Side-chain swaps in an antibody against an ABM domain-containing protein

The surface covered by this antibody Fv lay where helices meet a beta strand in an ABM domain-containing protein from Pseudomonadaceae. It offered exposed strand backbone, a patch of hydrophobic side chains and charged residues on the neighbouring helices.

Target sequence: MTTALTLIATINALPGHAEAVAAGLQRLVTATCAEPGCLQYALHRNKENSHQFVMIEQWRDAEALDQHRAAPHFVHFTNTFGERLAGIDLLPLQPLT

Starting antibody: VH: EVQLVQSGAEVKKPGSSVKVSCKASGGTFSTYEISWVRQAPGQGLEWMGGIDRYLDTINYAQKFQGRVTITADESTSTAYMELSSLRSEDTAVYYCARSNVKNLLDRHGIDSWGQGTLVTVSS VL: NFMLTQPHSVSESPGKTVTISCTRSSGSIRTGYVYWYQQRPGSAPTTVIYRNSKRASGVPDRFSGSIDSSSNSASLTISGLKTEDEADYYCQSNETGNTDLVFGGGTKLTVL

Backbone model:
Amino acid sequence: MTTALTLIATINALPGHAEAVAAGLQRLVTATCAEPGCLQYALHRNKENSHQFVMIEQWRDAEALDQHRAAPHFVHFTNTFGERLAGIDLLPLQPLT
Amino acid sequence: EVQLVQSGAEVKKPGSSVKVSCKASGGTFSTYEISWVRQAPGQGLEWMGGIDRYLDTINYAQKFQGRVTITADESTSTAYMELSSLRSEDTAVYYCARSNVKNLLDRHGIDSWGQGTLVTVSS
Amino acid sequence: NFMLTQPHSVSESPGKTVTISCTRSSGSIRTGYVYWYQQRPGSAPTTVIYRNSKRASGVPDRFSGSIDSSSNSASLTISGLKTEDEADYYCQSNETGNTDLVFGGGTKLTVL
Repeated sequence: MTTALTLIATINALPGHAEAVAAGLQRLVTATCAEPGCLQYALHRNKENSHQFVMIEQWRDAEALDQHRAAPHFVHFTNTFGERLAGIDLLPLQPLT
Repeated sequence: EVQLVQSGAEVKKPGSSVKVSCKASGGTFSTYEISWVRQAPGQGLEWMGGIDRYLDTINYAQKFQGRVTITADESTSTAYMELSSLRSEDTAVYYCARSNVKNLLDRHGIDSWGQGTLVTVSS
Repeated sequence: NFMLTQPHSVSESPGKTVTISCTRSSGSIRTGYVYWYQQRPGSAPTTVIYRNSKRASGVPDRFSGSIDSSSNSASLTISGLKTEDEADYYCQSNETGNTDLVFGGGTKLTVL
């Protein structure tokens, strides 16, 4: 019935914007972890590319993810940083164990 | 390159239903949202609803709630829009349109349009 | 829950610059991205601008998009107008967390 969602979000900052994006993502993590449907929201930086960040995410179900994308803190992040990003690429995962 | 190919023009009587198809090629069908947008003669664009293949969700514009049904067939990479209880005011060109839901920043815009399907409702 | 208002028509001579406005009726223009579509007579729309200001693939540099928070509007600017730019132009937006797409009423651009 309810199926947890696992996905990777890859956030690519444009040149000159990595540190501002990193700070924005850290604030986003704090607010997102307070959402009832958030099971995991862990921010990482690629050790080989300082402009690339990875969010490892787990959501209770599709509705929880929908609510996250409508949340004020998420909307604020995308509006504030959207033009300083090349994109946010999503990779949905199917657990094998 | 994504291509959206729609079914051909239809002539319908008031009170009947129409089902328009939209076959997608290019890219993985499950990473797209397919929206339906109509345009009455001489009028602007009007969003009717969409199906998000990534999250398996369907959303309808309030105006069409109860009359429109949007479905998809993964095996044929085809989306469908069915509009019931047709009226003369439903005469329009119906477009399918694609959004790339894989890139979260672009999911609410359209990056590809079908050629359109004229539906004429007349007695 | 909001409307996007565009002028019904604009016109300008070849080689000149035109700006088409798109004003949001309620809530901030910045709560979602603005997209622009070009529709030539008898044809399906094509995407010109996405994410407020980014040009779609194959769109000439003379097309640009911008946002103005103080007037709560977006603008499509076309410089170096060509007769082939004569078309209807639609803006579109939504709030980032809302799936409903809202289109402006459209602007007929005439190149005289």

All structures and changes in binding described here were computed, and none was measured. Numbering runs sequentially along each chain, and antibody residues are marked heavy or light. Each candidate was made from the best design so far, the incumbent, and compared with it.

Light Thr31→Leu, in CDR-L1, was predicted to be severely damaging. The threonine had only grazed target Val75 and Asn79, and with leucine the antibody could not be placed reliably. Such faint contacts did not explain so large a loss.

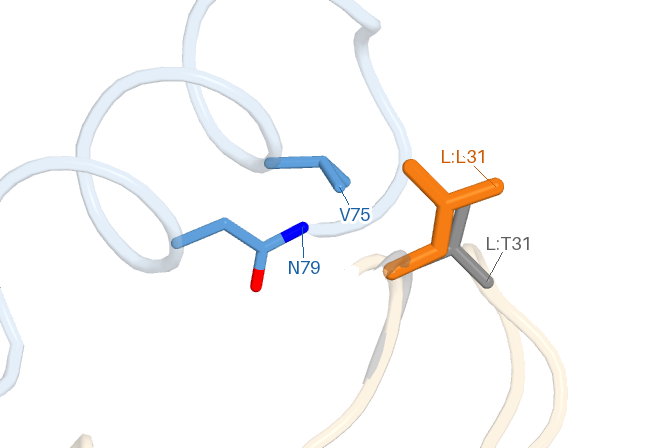
Light Thr31→Leu is overlaid on the earlier pose near target Val75 and Asn79, with the old side chain gray, the new one orange and target residues blue. Throughout, dashed lines are the polar contacts of just the one model drawn; the text follows the consensus of the predictions, so the two can differ.

Light Thr96→Asp, in CDR-L3, was predicted to be tolerated, with no gain, and was not kept. Both side chains merely brushed target Val75, so the added charge apparently found no partner.

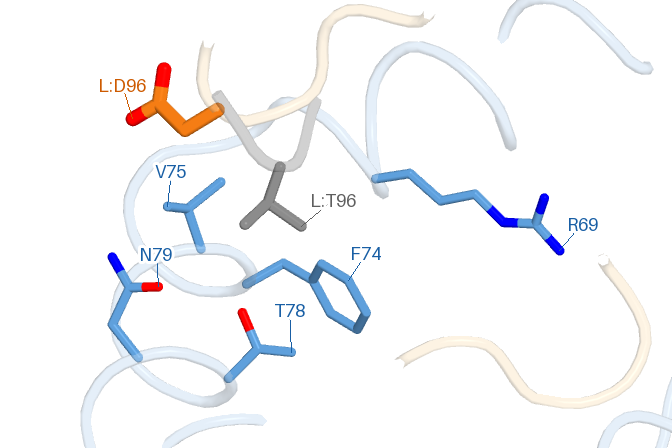
Light Thr96→Asp is shown near target Phe74, Val75 and Thr78.

Heavy Arg107→Glu, in CDR-H3, ranked about level with the incumbent, which stayed. The arginine had sat near the like charge of target Arg69, and glutamate formed a salt bridge there instead. The contacts did not reveal why this attractive pairing brought no benefit.

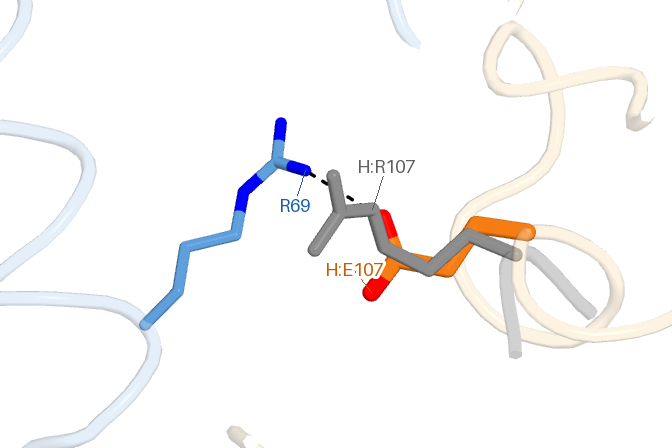
Heavy Arg107→Glu is shown beside target Arg69.

Heavy Leu55→Phe, in CDR-H2, came out ahead in the prediction and became the incumbent. Leucine had made only glancing contacts, including with target Leu65, Asp66 and Arg69, whereas phenylalanine rested against target Leu90 and Pro92. The larger ring probably reached hydrophobic surface that leucine had left uncovered. Light Arg30 also gained packing against target Asn79, and light Thr96 against target Ala70.

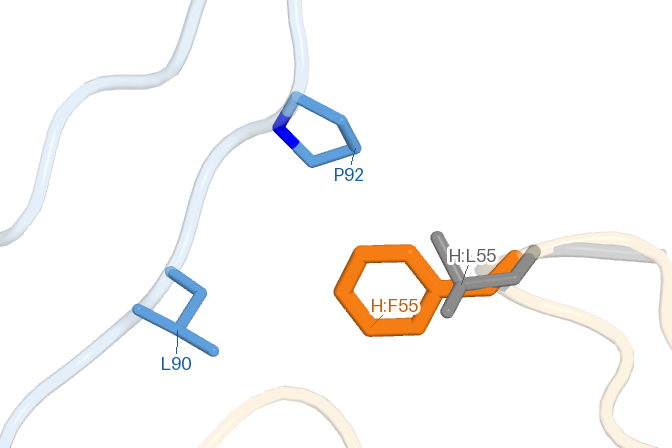
Heavy Leu55→Phe is shown with target Leu90 and Pro92, with the earlier antibody overlaid on the new pose.

Light Lys54→Asn, in CDR-L2, ranked worse than this new incumbent. Lysine had lain against target Glu83 and hydrogen-bonded to its backbone. Asparagine, presumably too short to reach, made no lasting contact, and the two newly gained light-chain contacts disappeared.

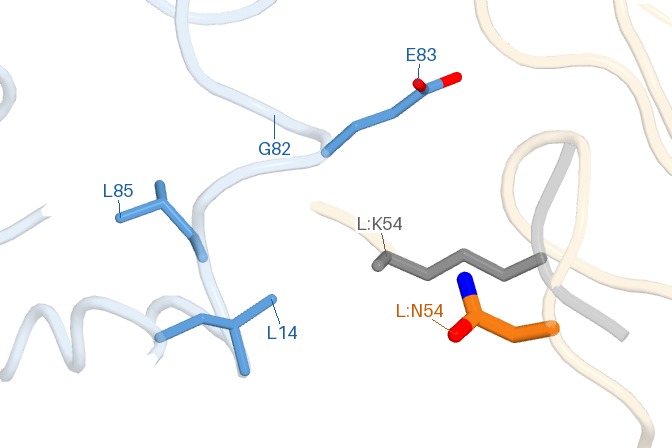
Light Lys54→Asn is shown near target Gly82, Glu83 and Leu85.

With heavy Asn103→Ile, in CDR-H3, the candidate came out behind in the prediction. Asparagine had hydrogen-bonded to the backbone of target Ile88, which the isoleucine side chain cannot do. It leaned on target Asp89 instead, while other contacts were lost, including that of heavy Leu105 with target Gly87. Nonpolar packing seemed a poor substitute for a bond to the strand.

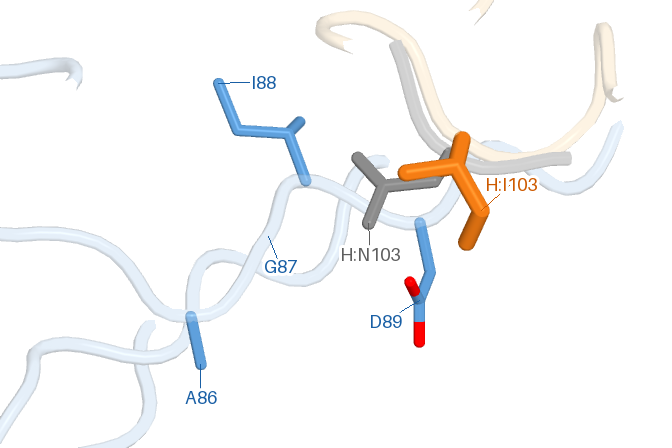
Heavy Asn103→Ile is shown along target Ala86 to Asp89.

Heavy Phe55→Met left the ranking essentially unchanged, and phenylalanine was retained. Methionine held the contact with target Pro92 but not with target Leu90, suggesting that a flexible hydrophobic side chain of sufficient reach could stand in for the ring.

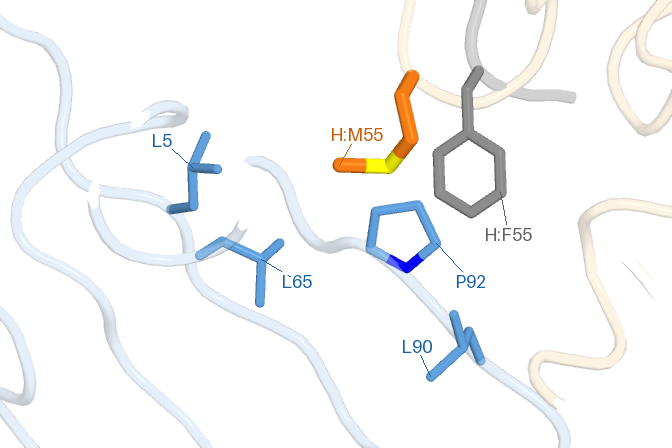
Heavy Phe55→Met is shown with target Leu65, Leu90 and Pro92.

Heavy Tyr54→Phe, in CDR-H2, was predicted to be damaging. The ring still lay against target Leu90 and Pro92, but removing the hydroxyl removed a hydrogen bond to the backbone of that leucine. Heavy Phe55 also shifted from those two residues to target Leu65 and Arg69, so the bond may have helped position the loop.

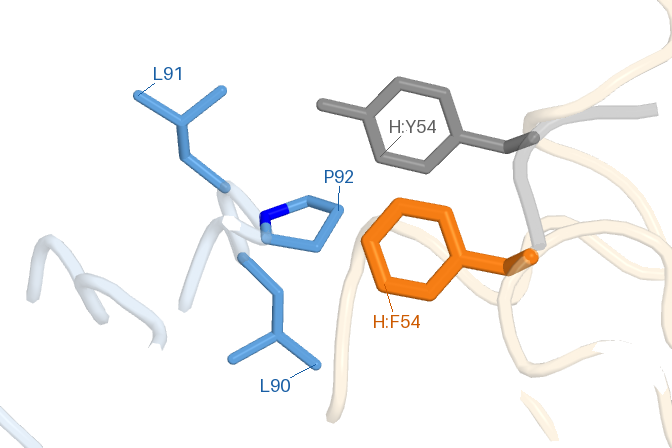
Heavy Tyr54→Phe is shown beside target Leu90, Leu91 and Pro92.

The CDR-L1 swap light Tyr33→His ranked worse. Tyrosine had hydrogen-bonded to the backbone of target Thr78, whereas histidine only skimmed target Thr78 and Asn79, probably for lack of length. Light Arg51 also lost its hydrogen bonds to the backbone of target Leu85 and Ala86.

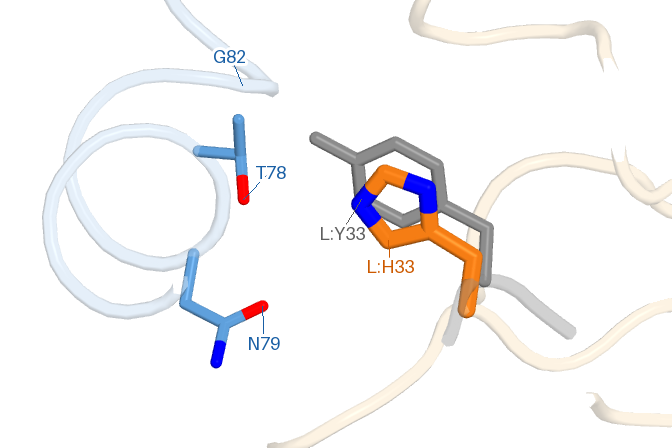
Light Tyr33→His is shown with target Thr78, Asn79 and Gly82.

Heavy Lys102→Arg, in CDR-H3, fell behind in the prediction. It preserved both the positive charge and the main-chain hydrogen bond with target Leu90. Only the packing of light Arg30 against target Asn79 was lost, leaving the result largely unexplained.

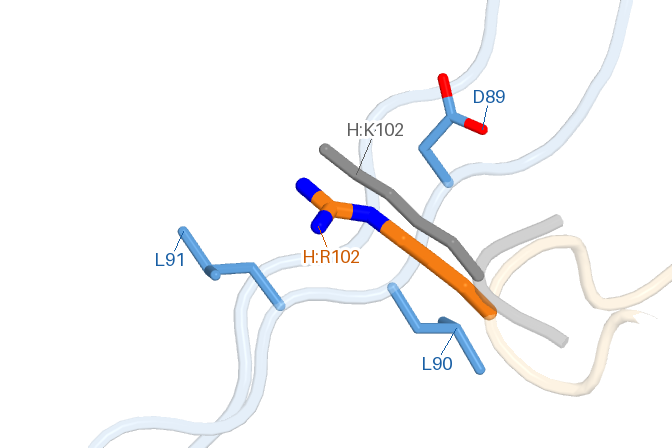
Heavy Lys102→Arg is shown beside target Asp89, Leu90 and Leu91.

Heavy Leu105→Ser, in CDR-H3, ranked far worse. Leucine had nestled against target Leu85, Gly87 and Ile88, and the serine candidate yielded no dependable arrangement of the complex. A small polar side chain probably left this hydrophobic patch unfilled.

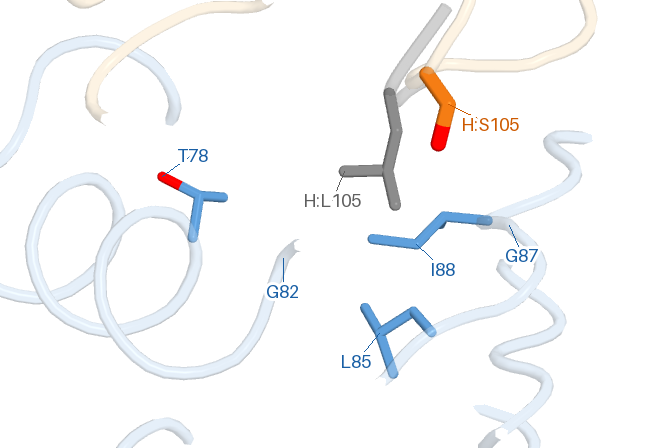
Heavy Leu105→Ser is shown with target Leu85, Gly87 and Ile88.

Heavy Lys102→Tyr was predicted to be strongly damaging. The main-chain bond with target Leu90 survived, and the ring added contact with target Pro92. However, heavy Tyr54 lost its hydrogen bond, and heavy Phe55 left target Leu90 and Pro92 for target Leu65. The new ring may have crowded CDR-H2 off a surface it already used well.

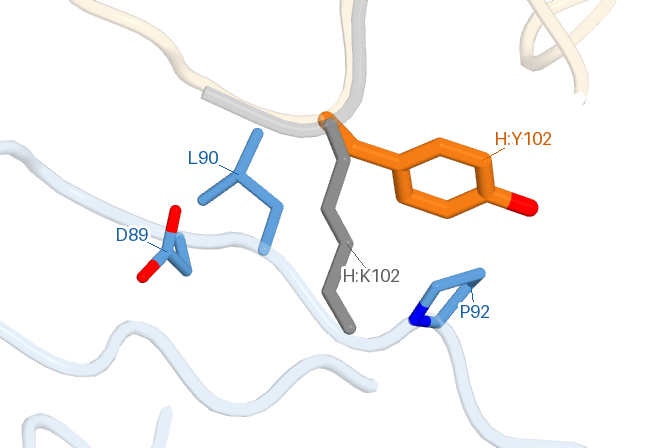
Heavy Lys102→Tyr is shown beside target Asp89, Leu90 and Pro92.

The candidate carrying heavy Leu105→Tyr came out far behind in the prediction. Where leucine had fitted against target Leu85, Gly87 and Ile88, tyrosine gave no trustworthy placement. Taken with the serine result, this suggested a site selective for size and hydrophobicity together.

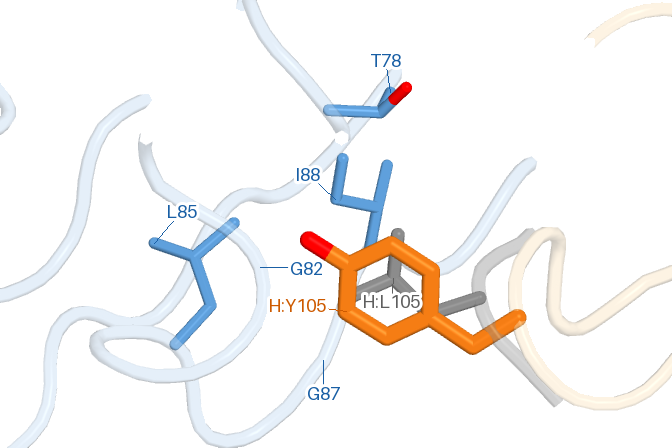
Heavy Leu105→Tyr is shown with target Leu85, Gly87 and Ile88.

Heavy Leu104→Ile, in CDR-H3, ranked worse. Both isomers touched target Arg69, Phe74, Ile88 and Leu90 and made a main-chain hydrogen bond with target Ile88. Heavy Asn103 gained contact with target Gly87, while light Arg30 lost its packing against target Asn79. These changes gave no clear cause, although branching nearer the backbone may have suited the loop less well.

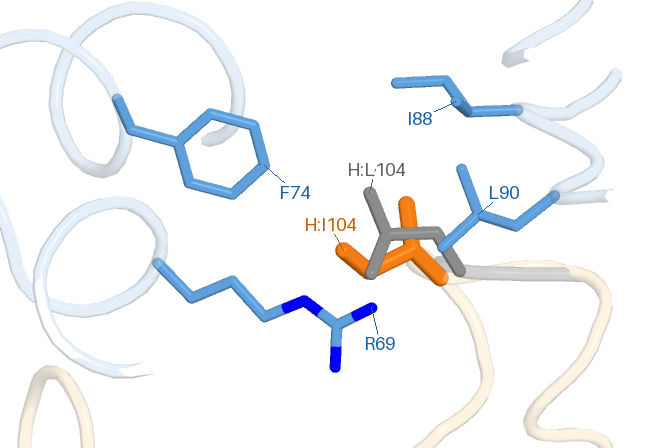
Heavy Leu104→Ile is shown among target Arg69, Phe74, Ile88 and Leu90.

Heavy Leu104→Glu was predicted to be highly advantageous and became the incumbent. Glutamate kept the main-chain bond and the packing against target Phe74, Ile88 and Leu90, and it formed a salt bridge with target Arg69. Its methylene groups apparently served the hydrophobic part of the site while its carboxylate answered the charge. Heavy Arg107 also gained packing against target Arg69. Some light-chain contacts were lost, including the packing of light Arg30 against target Asn79, which made that contact a doubtful explanation for earlier setbacks.

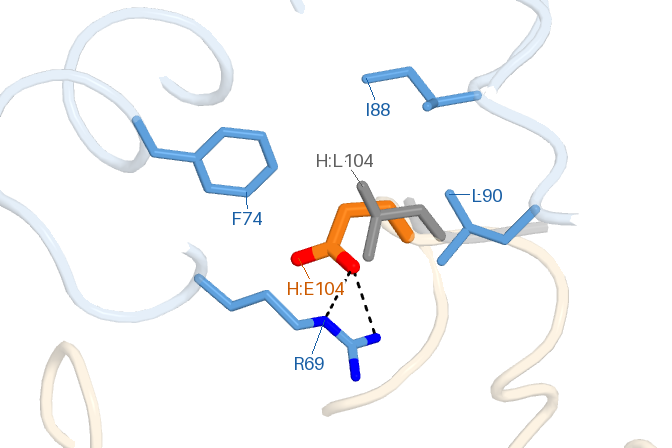
Heavy Leu104→Glu is shown among target Arg69, Phe74, Ile88 and Leu90.

Heavy Thr57→Lys, in CDR-H2, ranked better and was carried forward. Threonine had made no persistent contact, whereas lysine lay against target Asp66 and formed a salt bridge with it. Its length and charge probably extended the interface along the helix.

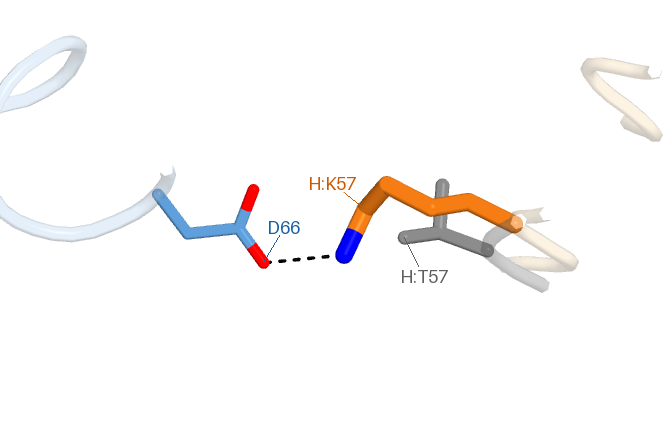
Heavy Thr57→Lys is shown beside target Asp66.

The best design overall combined heavy Leu55→Phe, heavy Thr57→Lys and heavy Leu104→Glu with an unchanged light chain. It ranked far better than the start, and its interface was predicted with confidence.

Final antibody: VH: EVQLVQSGAEVKKPGSSVKVSCKASGGTFSTYEISWVRQAPGQGLEWMGGIDRYFDKINYAQKFQGRVTITADESTSTAYMELSSLRSEDTAVYYCARSNVKNELDRHGIDSWGQGTLVTVSS VL: NFMLTQPHSVSESPGKTVTISCTRSSGSIRTGYVYWYQQRPGSAPTTVIYRNSKRASGVPDRFSGSIDSSSNSASLTISGLKTEDEADYYCQSNETGNTDLVFGGGTKLTVL

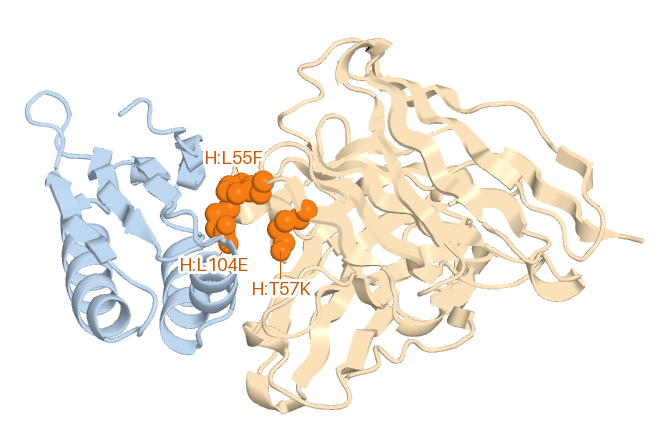
The whole final complex is shown with the target pale blue, the antibody pale orange and the swapped side chains as orange spheres.

For this target, the predictions favored a CDR-H3 bonded to the exposed strand, through the main chain at heavy 102 and 104 and through asparagine at heavy 103. They favored leucine at heavy 105 and a long-reaching hydrophobic residue, phenylalanine or methionine, at heavy 55 near target Pro92. Tyrosines at heavy 54 and light 33, and lysine at light 54, ranked above replacements that gave up hydrogen bonds to the target backbone.

Charge pairing was favored in particular places: glutamate at heavy 104 facing target Arg69, and lysine at heavy 57 facing target Asp66. A salt bridge from heavy 107 made no clear difference. The swaps to avoid, by these predictions, were serine or tyrosine at heavy 105, arginine or especially tyrosine in place of heavy Lys102, isoleucine at heavy 103 or 104, and leucine at light 31.